User: The target is a Mov34/MPN/PAD-1 family protein from Alicyclobacillus.

Target sequence: MPTWNLILSSEAPEWWGPPLAAEAAQWADTCWPDEALGWFCRTRAGQVVFRSIRVEATPYHFSIRPSDLVDWAYHLHDAGECVLASFHSHPMGGDSFSCADRRLALWAPWHVLFVSSPGGWVLRFARTTKT

Starting minibinder sequence: MSRESAADRRFKRLLRRGIRRDMPMMLADLERGEISESEVEEEILEYGEALVRYEFDPDLGREILQSLLDYYRRYLRRRRGGEEEEE

Folding the sequences together gives this model.
């Protein structure tokens, strides 16, 4: 069975920019001190947007069920949107990926992680790959 | 007979790929003792049940469910069989 991992990337996705970072940061601040989840999606019109996800979360973990993932995928499809990246935050710091983080990230070609630091959110990009 | 758009076909590929990629993550949790054998089976069944809710395409839900269950049952046999093959 191939193993899938999230590998940190030094490069940003071509669609990344400060307005999207600001939306994700606002959502992460809203969820503080709990982990925040979301998606970056391309709309029918071609615009890249941030879509927040509400889940049960703590400062250290989030809980997401198979049915939540299927429901979200269908909502995006019904809207004519496609997923570009998954997103979550680590309010307690650290840039290692849990199994839950990997389970979220497998649904998109990119993952965006915000890590808490004294100066605010530190941004990390990752991609899924076989090991 | 429904007619599928190109967007519908891409979406079904995304679903199959994402769910199939989740299987090794569940197995990794099992091997670390973070979930039980029955909990893995429950998550696989939850995928199948959720897919059935959304479309008049029962083949998609049944296909994914059966594929995941077959894979998981082979995995369990290898896990147990590996322990029994040593002499």
């Amino acid at each position: 069975m191939p193993t899938w991992n999230l590998i940190l990337s030094s490069e940003a996705p071509e669609w990344w920019g400060p307005p999207l970072a600001a939306e994700a940061a606002q959502w992460a601040d809203t969820c503080w001190p709990d982990e925040a989840l979301g998606w970056f999606c391309r709309t029918r019109a071609g615009q890249v947007v941030f879509r927040s996800i509400r889940v049960e979360a703590t400062p250290y973990h989030f809980s997401i069920r198979p049915s939540d993932l299927v429901d979200w995928a269908y909502h995006l499809h019904d809207a004519g949107e496609c997923v570009l990246a998954s997103f979550h935050s680590h309010p307690m710091g650290g840039d290692s990926f849990s199994c839950a983080d990997r389970r979220l990230a497998l649904w998109a070609p990119w993952h965006v992680l915000f890590v808490s630091s004294p100066g605010g959110w530190v941004l990390r990009f990752a991609r899924t790959t076989k090991t | 007979m429904s007619r599928e758009s190109a967007a519908d076909r891409r979406f079904k590929r995304l679903l199959r790929r994402g769910i199939r990629r989740d299987m090794p993550m569940m197995l990794a949790d099992l091997e670390r003792g973070e979930i039980s054998e029955s909990e893995v089976e429950e998550e696989i069944l939850e995928y199948g049940e959720a897919l059935v809710r959304y479309e008049f395409d029962p083949d998609l839900g049944r296909e994914i469910l059966q594929s995941l269950l077959d894979y998981y049952r082979r995995y369990l046999r290898r896990r147990r069989g590996g322990e029994e093959e040593e002499e």

All structures and binding outcomes here are computed predictions, with no experiment behind them.

What happens with the binder edits D22->F in helix 1 and L60->V in helix 3?

Reply: Predicted binding is much weaker, and the variant has no reliable placement on the target. D22 originally forms a salt bridge with target R103, which phenylalanine cannot do, while L60 only grazes target Y74. The lost charge pair is the likelier cause, though the edits are not separated. The starting sequence remains the working design.

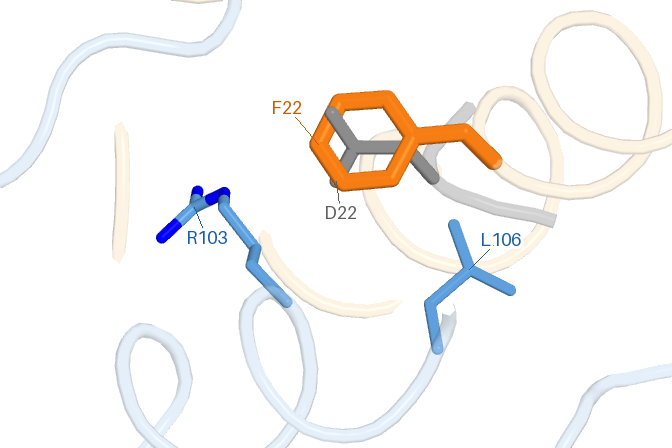
D22->F beside target R103 and L106, with the old side chain in gray, the new one in orange and target residues in blue. Only one of the repeated predictions is pictured each time, with dashes for its possible hydrogen bonds; the text goes by what most predictions agree on, which may be fewer bonds.

User: What about F11->H in helix 1 with E55->A in a loop?

Reply: Predicted affinity decreases sharply, and no convincing bound structure emerges. F11 rests against target A73, Y74 and H77, whereas E55 has no consistent partner. A smaller, more polar histidine may suit that patch poorly, although the loop edit could also contribute. Neither is kept.

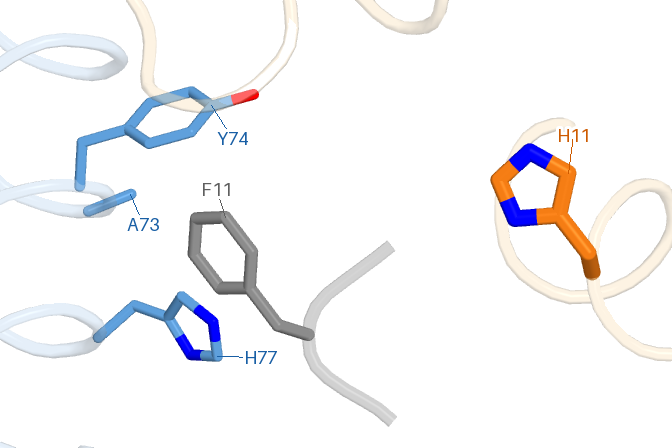
F11->H superimposed on the earlier pose, with target A73, Y74 and H77.

User: How do E43->M and R53->K, both in helix 2, fare?

Reply: Predicted binding is essentially unchanged, so the working design stays. M43 preserves the packing on target P66 but gives up the salt bridges from E43 to target R65 and R103. K53 pairs with target D71, as R53 does. The charge at binder position 43 seems dispensable in this combination.

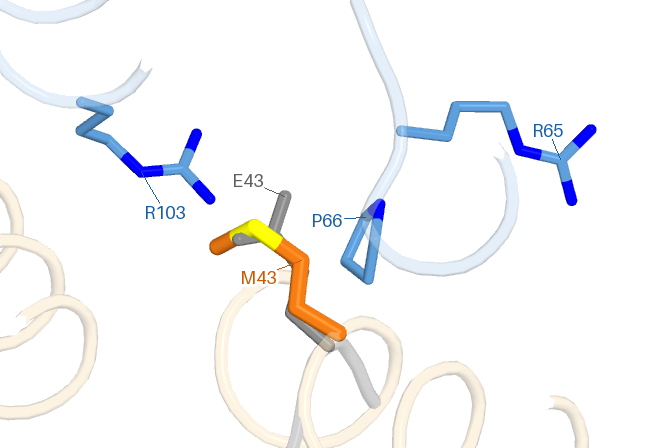
E43->M with target R65, P66 and R103.

User: And D8->L with D22->K, both in helix 1?

Reply: Predicted binding is far weaker, with no dependable docking arrangement, and the pair is dropped. Leucine cannot reproduce the hydrogen bond from D8 to target H77. Lysine puts a positive charge where D22 pairs with the positive target R103. Either change could account for the loss.

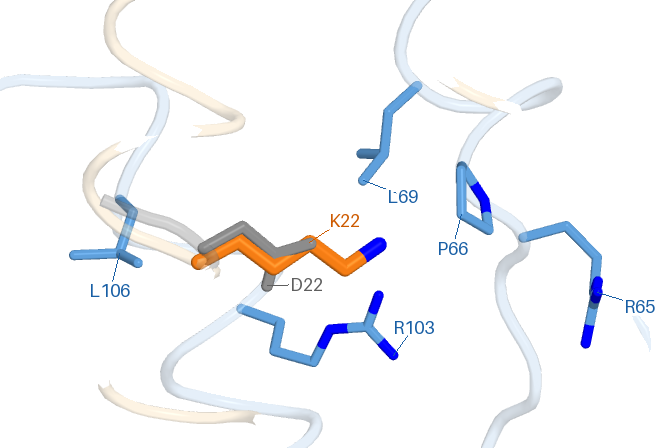
D22->K overlaid on the earlier pose, near target R65, P66, L69, R103 and L106.

User: What comes of F11->Y in helix 1 plus E46->K in helix 2?

Reply: There is a large decrease in predicted affinity, and the binder's position becomes uncertain. E46 forms a salt bridge with target R65, lies against P66, and hydrogen-bonds to the side chain and backbone of S67. Reversing its charge probably disrupts this network, but the hydroxyl added at binder position 11 may also cost something. Both edits are discarded.

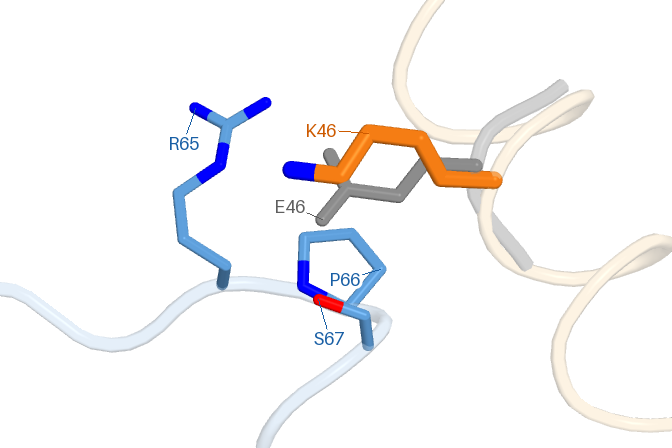
E46->K placed on the earlier pose, with target R65, P66 and S67.

User: Suppose helix 1 takes D8->H and M26->D.

Reply: Predicted binding is again much weaker, without a trustworthy model of the complex. Histidine may not reproduce the hydrogen bond from D8 to target H77. M26 only brushes target R103, but aspartate also favors a helix less than methionine does. The cause stays unresolved, and the working design is unchanged.

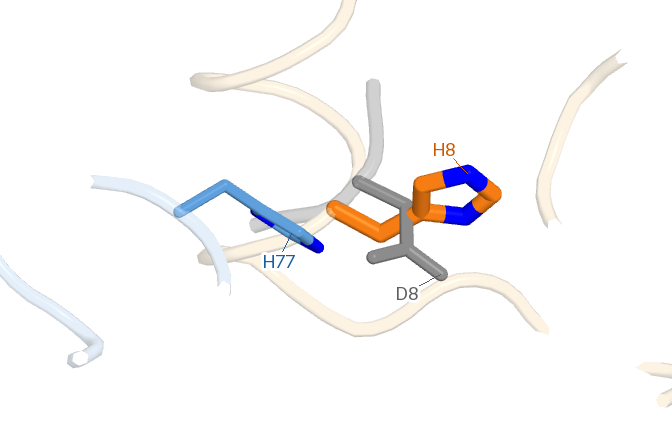
D8->H next to target H77.

User: What do L14->W in helix 1 and Y54->R in helix 2 do?

Reply: Predicted affinity increases, and this variant becomes the working design. L14 has no lasting target contact, whereas the larger W14 reaches target A73, V83 and W107 and hydrogen-bonds to the W107 backbone. R54 gives up the tyrosine's packing on target V70, stays against Y74, and replaces a hydrogen bond to D71 with a salt bridge. Added nonpolar contact and a complementary charge could each help, so the credit goes to the pair.

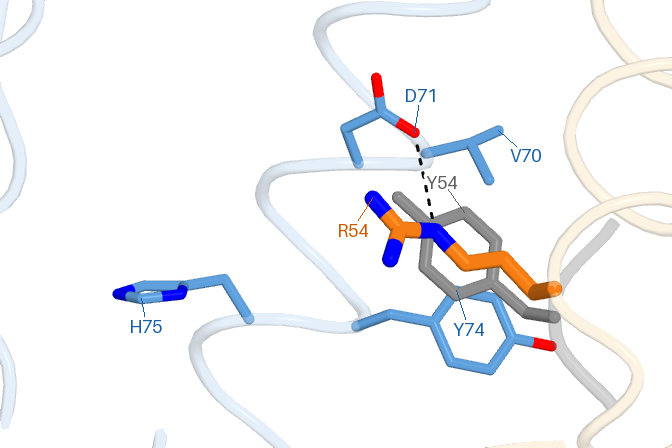
Y54->R among target V70, D71, Y74 and H75.

User: How does D8->E in helix 1 do alone?

Reply: Predicted binding is far weaker, and no credible bound position is found. Glutamate keeps the charge but is one methylene longer, which may misalign the hydrogen bond that D8 makes to target H77. That contact hardly explains so large a loss, but the position is evidently sensitive. D8 stays.

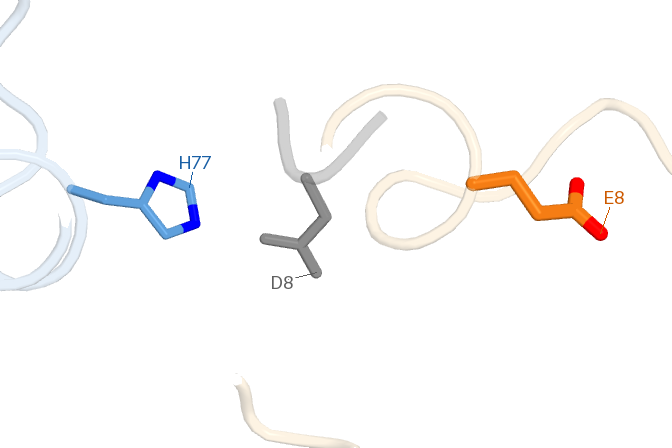
D8->E superimposed on the earlier pose beside target H77.

User: And M26->L, in the same helix?

Reply: Predicted affinity decreases greatly. In the working design M26 packs against target R103, but L26 finds no regular partner and the binder shifts. W14 loses its contact with target V83 and its hydrogen bond to the W107 backbone, and binder P24 leaves target M1. Methionine's long, flexible chain may seat the helix in a way branched leucine cannot, so M26 is retained.

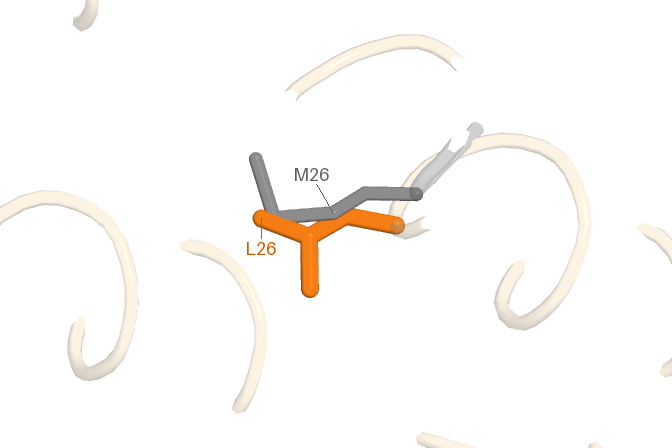
M26->L, with the old binder overlaid on the new pose.

User: What is the effect of E46->F in helix 2?

Reply: Much weaker binding is predicted, with no well-defined complex. A phenyl ring can supply neither the salt bridge to target R65 nor the hydrogen bonds to S67. Together with the variant containing K46, this suggests the site needs an acidic hydrogen-bond acceptor. The working design keeps E46.

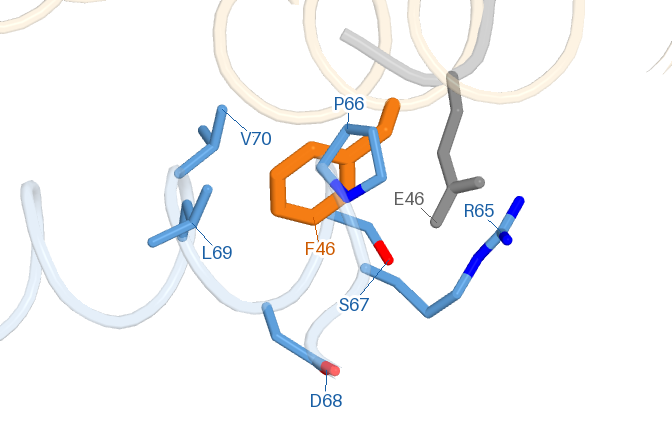
E46->F set on the earlier pose, with target R65, P66, S67, D68, L69 and V70.

User: What about R21->M together with D22->Y in helix 1?

Reply: Predicted affinity decreases steeply, and neither edit is adopted. M21 keeps the contact with target L106 and adds W4, while Y22 lies against target L69 and R103. However, R103 loses its salt bridges to binder D22 and E43, and binder E46 loses its packing and backbone hydrogen bond with target S67. The added packing apparently cannot pay for these losses.

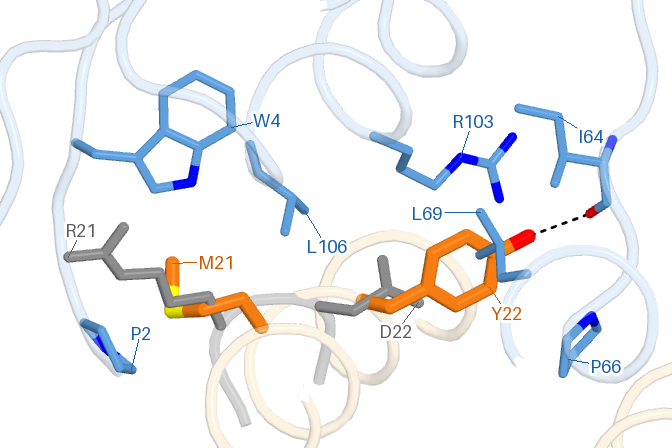
R21->M and D22->Y amid target P2, W4, I64, P66, L69, R103 and L106.

User: How about Y47->K and A50->V in helix 2?

Reply: Predicted binding is far weaker, and the binder cannot be placed with confidence. Y47 covers target P66 and V70, and A50 sits against target S67 and V70. Lysine removes an aromatic face from this largely nonpolar patch, while valine may crowd it. Their shares are unknown, and both are left out.

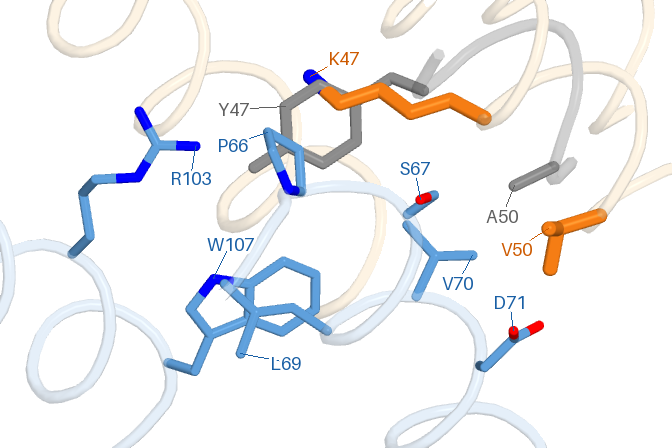
Y47->K and A50->V near target P66, S67, L69, V70, D71, R103 and W107.

User: What does L60->K in helix 3 do?

Reply: Predicted affinity stays about level, and the edit is not carried forward. L60 just skims target Y74, and K60 has no persistent contact. Binder W14 loses its hydrogen bond to the target W107 backbone, binder P24 leaves target M1, and binder L51 leaves target V70. Those contacts appear expendable here.

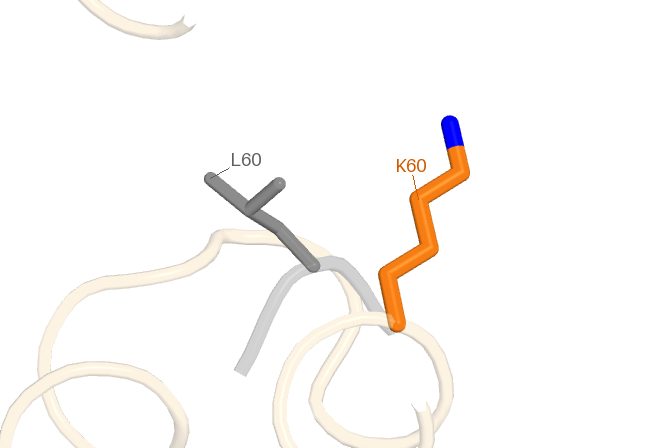
L60->K, with the old binder superimposed on the new pose.

User: And P24->E in helix 1?

Reply: Predicted binding is stronger, so E24 joins W14 and R54 in the working design. P24 rests on target M1 and P2, whereas E24 hydrogen-bonds to target W4 and forms a salt bridge with K130. Binder M25, A28 and E31 gain contacts with target L106, T3 and M1 respectively, while binder D29 leaves target C99. The new polar pairing probably helps, and removing a proline may also let the helix settle more favorably.

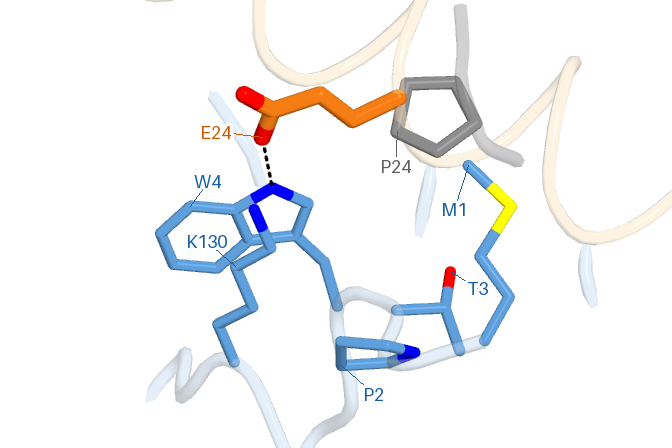
P24->E with target M1, P2, T3, W4 and K130.

User: What happens with D22->K by itself in helix 1?

Reply: A large decrease in affinity is predicted, so D22 remains. K22 lies against target R103 and L106 but cannot keep the salt bridge to R103, which pairs with binder D29 instead. Binder E24 loses its salt bridge to target K130, binder R21 its hydrogen bond to the target L106 backbone, and binder A28 its contact with target T3. Since the F22 and Y22 variants also fare poorly, the negative charge here seems important.

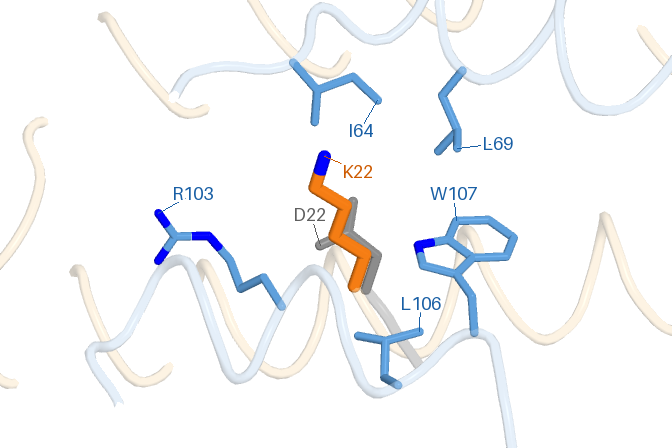
D22->K near target I64, L69, R103, L106 and W107.

User: How do L15->F in helix 1 and E43->S in helix 2 fare?

Reply: Predicted binding is weaker, and the pair is set aside. F15 keeps the leucine's contacts with target Y74 and W107 and adds V70 and A73. S43 loses the salt bridges to target R65 and R103 and scarcely reaches P66, and binder E46 loses its hydrogen bond to the target S67 backbone. Because the M43 variant holds level without those bridges, lost P66 packing or crowding by F15 may matter more than charge.

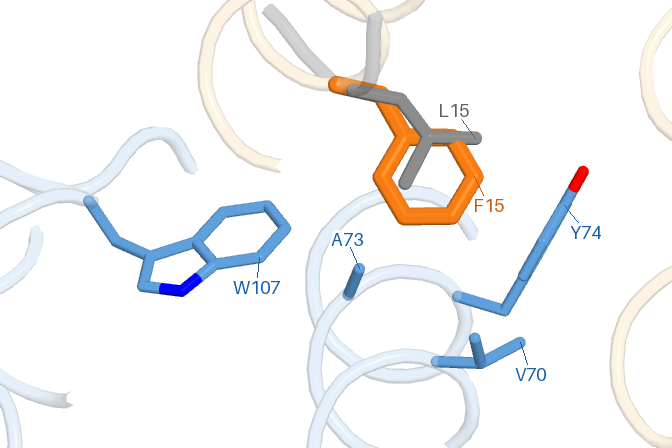
L15->F against target V70, A73, Y74 and W107.

User: What about L60->F in helix 3?

Reply: Predicted binding shows no real change, and L60 stays. Like leucine, phenylalanine makes only glancing contact with target Y74, and binder E31 loses its packing on target M1. With lysine also tolerated, this position seems peripheral to the interface.

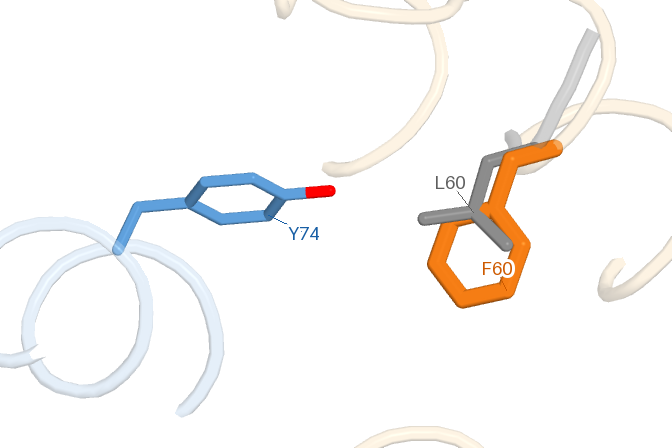
L60->F beside target Y74.

User: And F11->Y alone in helix 1?

Reply: Predicted affinity decreases, so F11 is kept. Y11 still meets target A73 and H77, but both it and binder L15 lose contact with target Y74, while binder D22 gains packing on target R103. The hydroxyl may push the ring out of its preferred seat. The loss is milder than in the earlier variant with K46, hinting that the charge reversal contributes there.

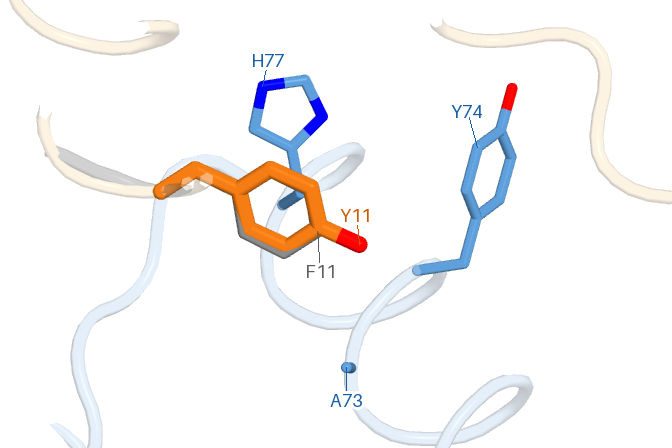
F11->Y with target A73, Y74 and H77.

User: Which design is best overall, and what does this target want from a binder?

Reply: The best carries L14->W, Y54->R and P24->E. Its predicted binding is much stronger than the starting design's, and its interface is modelled with confidence.

Final sequence: MSRESAADRRFKRWLRRGIRRDMEMMLADLERGEISESEVEEEILEYGEALVRREFDPDLGREILQSLLDYYRRYLRRRRGGEEEEE

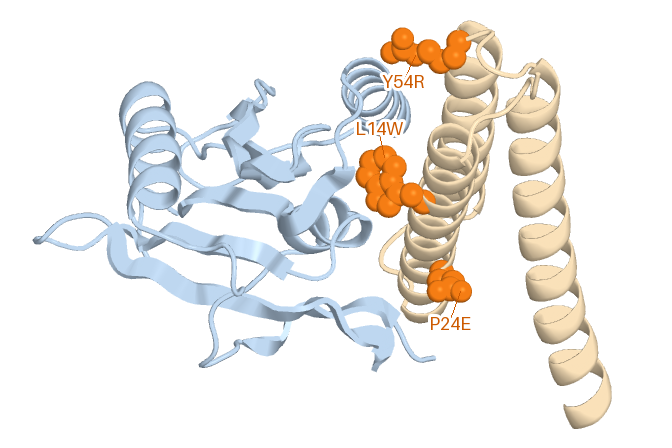
The final complex, with the target in pale blue, the binder in pale orange and side chains that differ from the start as orange spheres.

The predictions favor well-placed acidic side chains on the binder: D22 at target R103, E46 at target R65 and S67, E24 at target K130 and W4, and the short D8 at target H77. The acidic target D71 suits a positive partner such as binder R54.

They also favor nonpolar cover. Binder F11, W14 and L15 share the surface around target A73, Y74 and W107, with W14 extending to W39 and V83, although its benefit is seen only together with R54. Binder Y47, the small A50 and L51 surround target V70. Binder position 43 seems to need enough length to reach target P66, whereas position 60 tolerates varied side chains.

The predictions argue against removing or reversing the charge at binder positions 22 and 46, or trading those polar contacts for aromatic bulk. They also disfavor even the conservative edits D8->E, F11->Y and M26->L, suggesting that exact shape matters as much as chemical class along helix 1.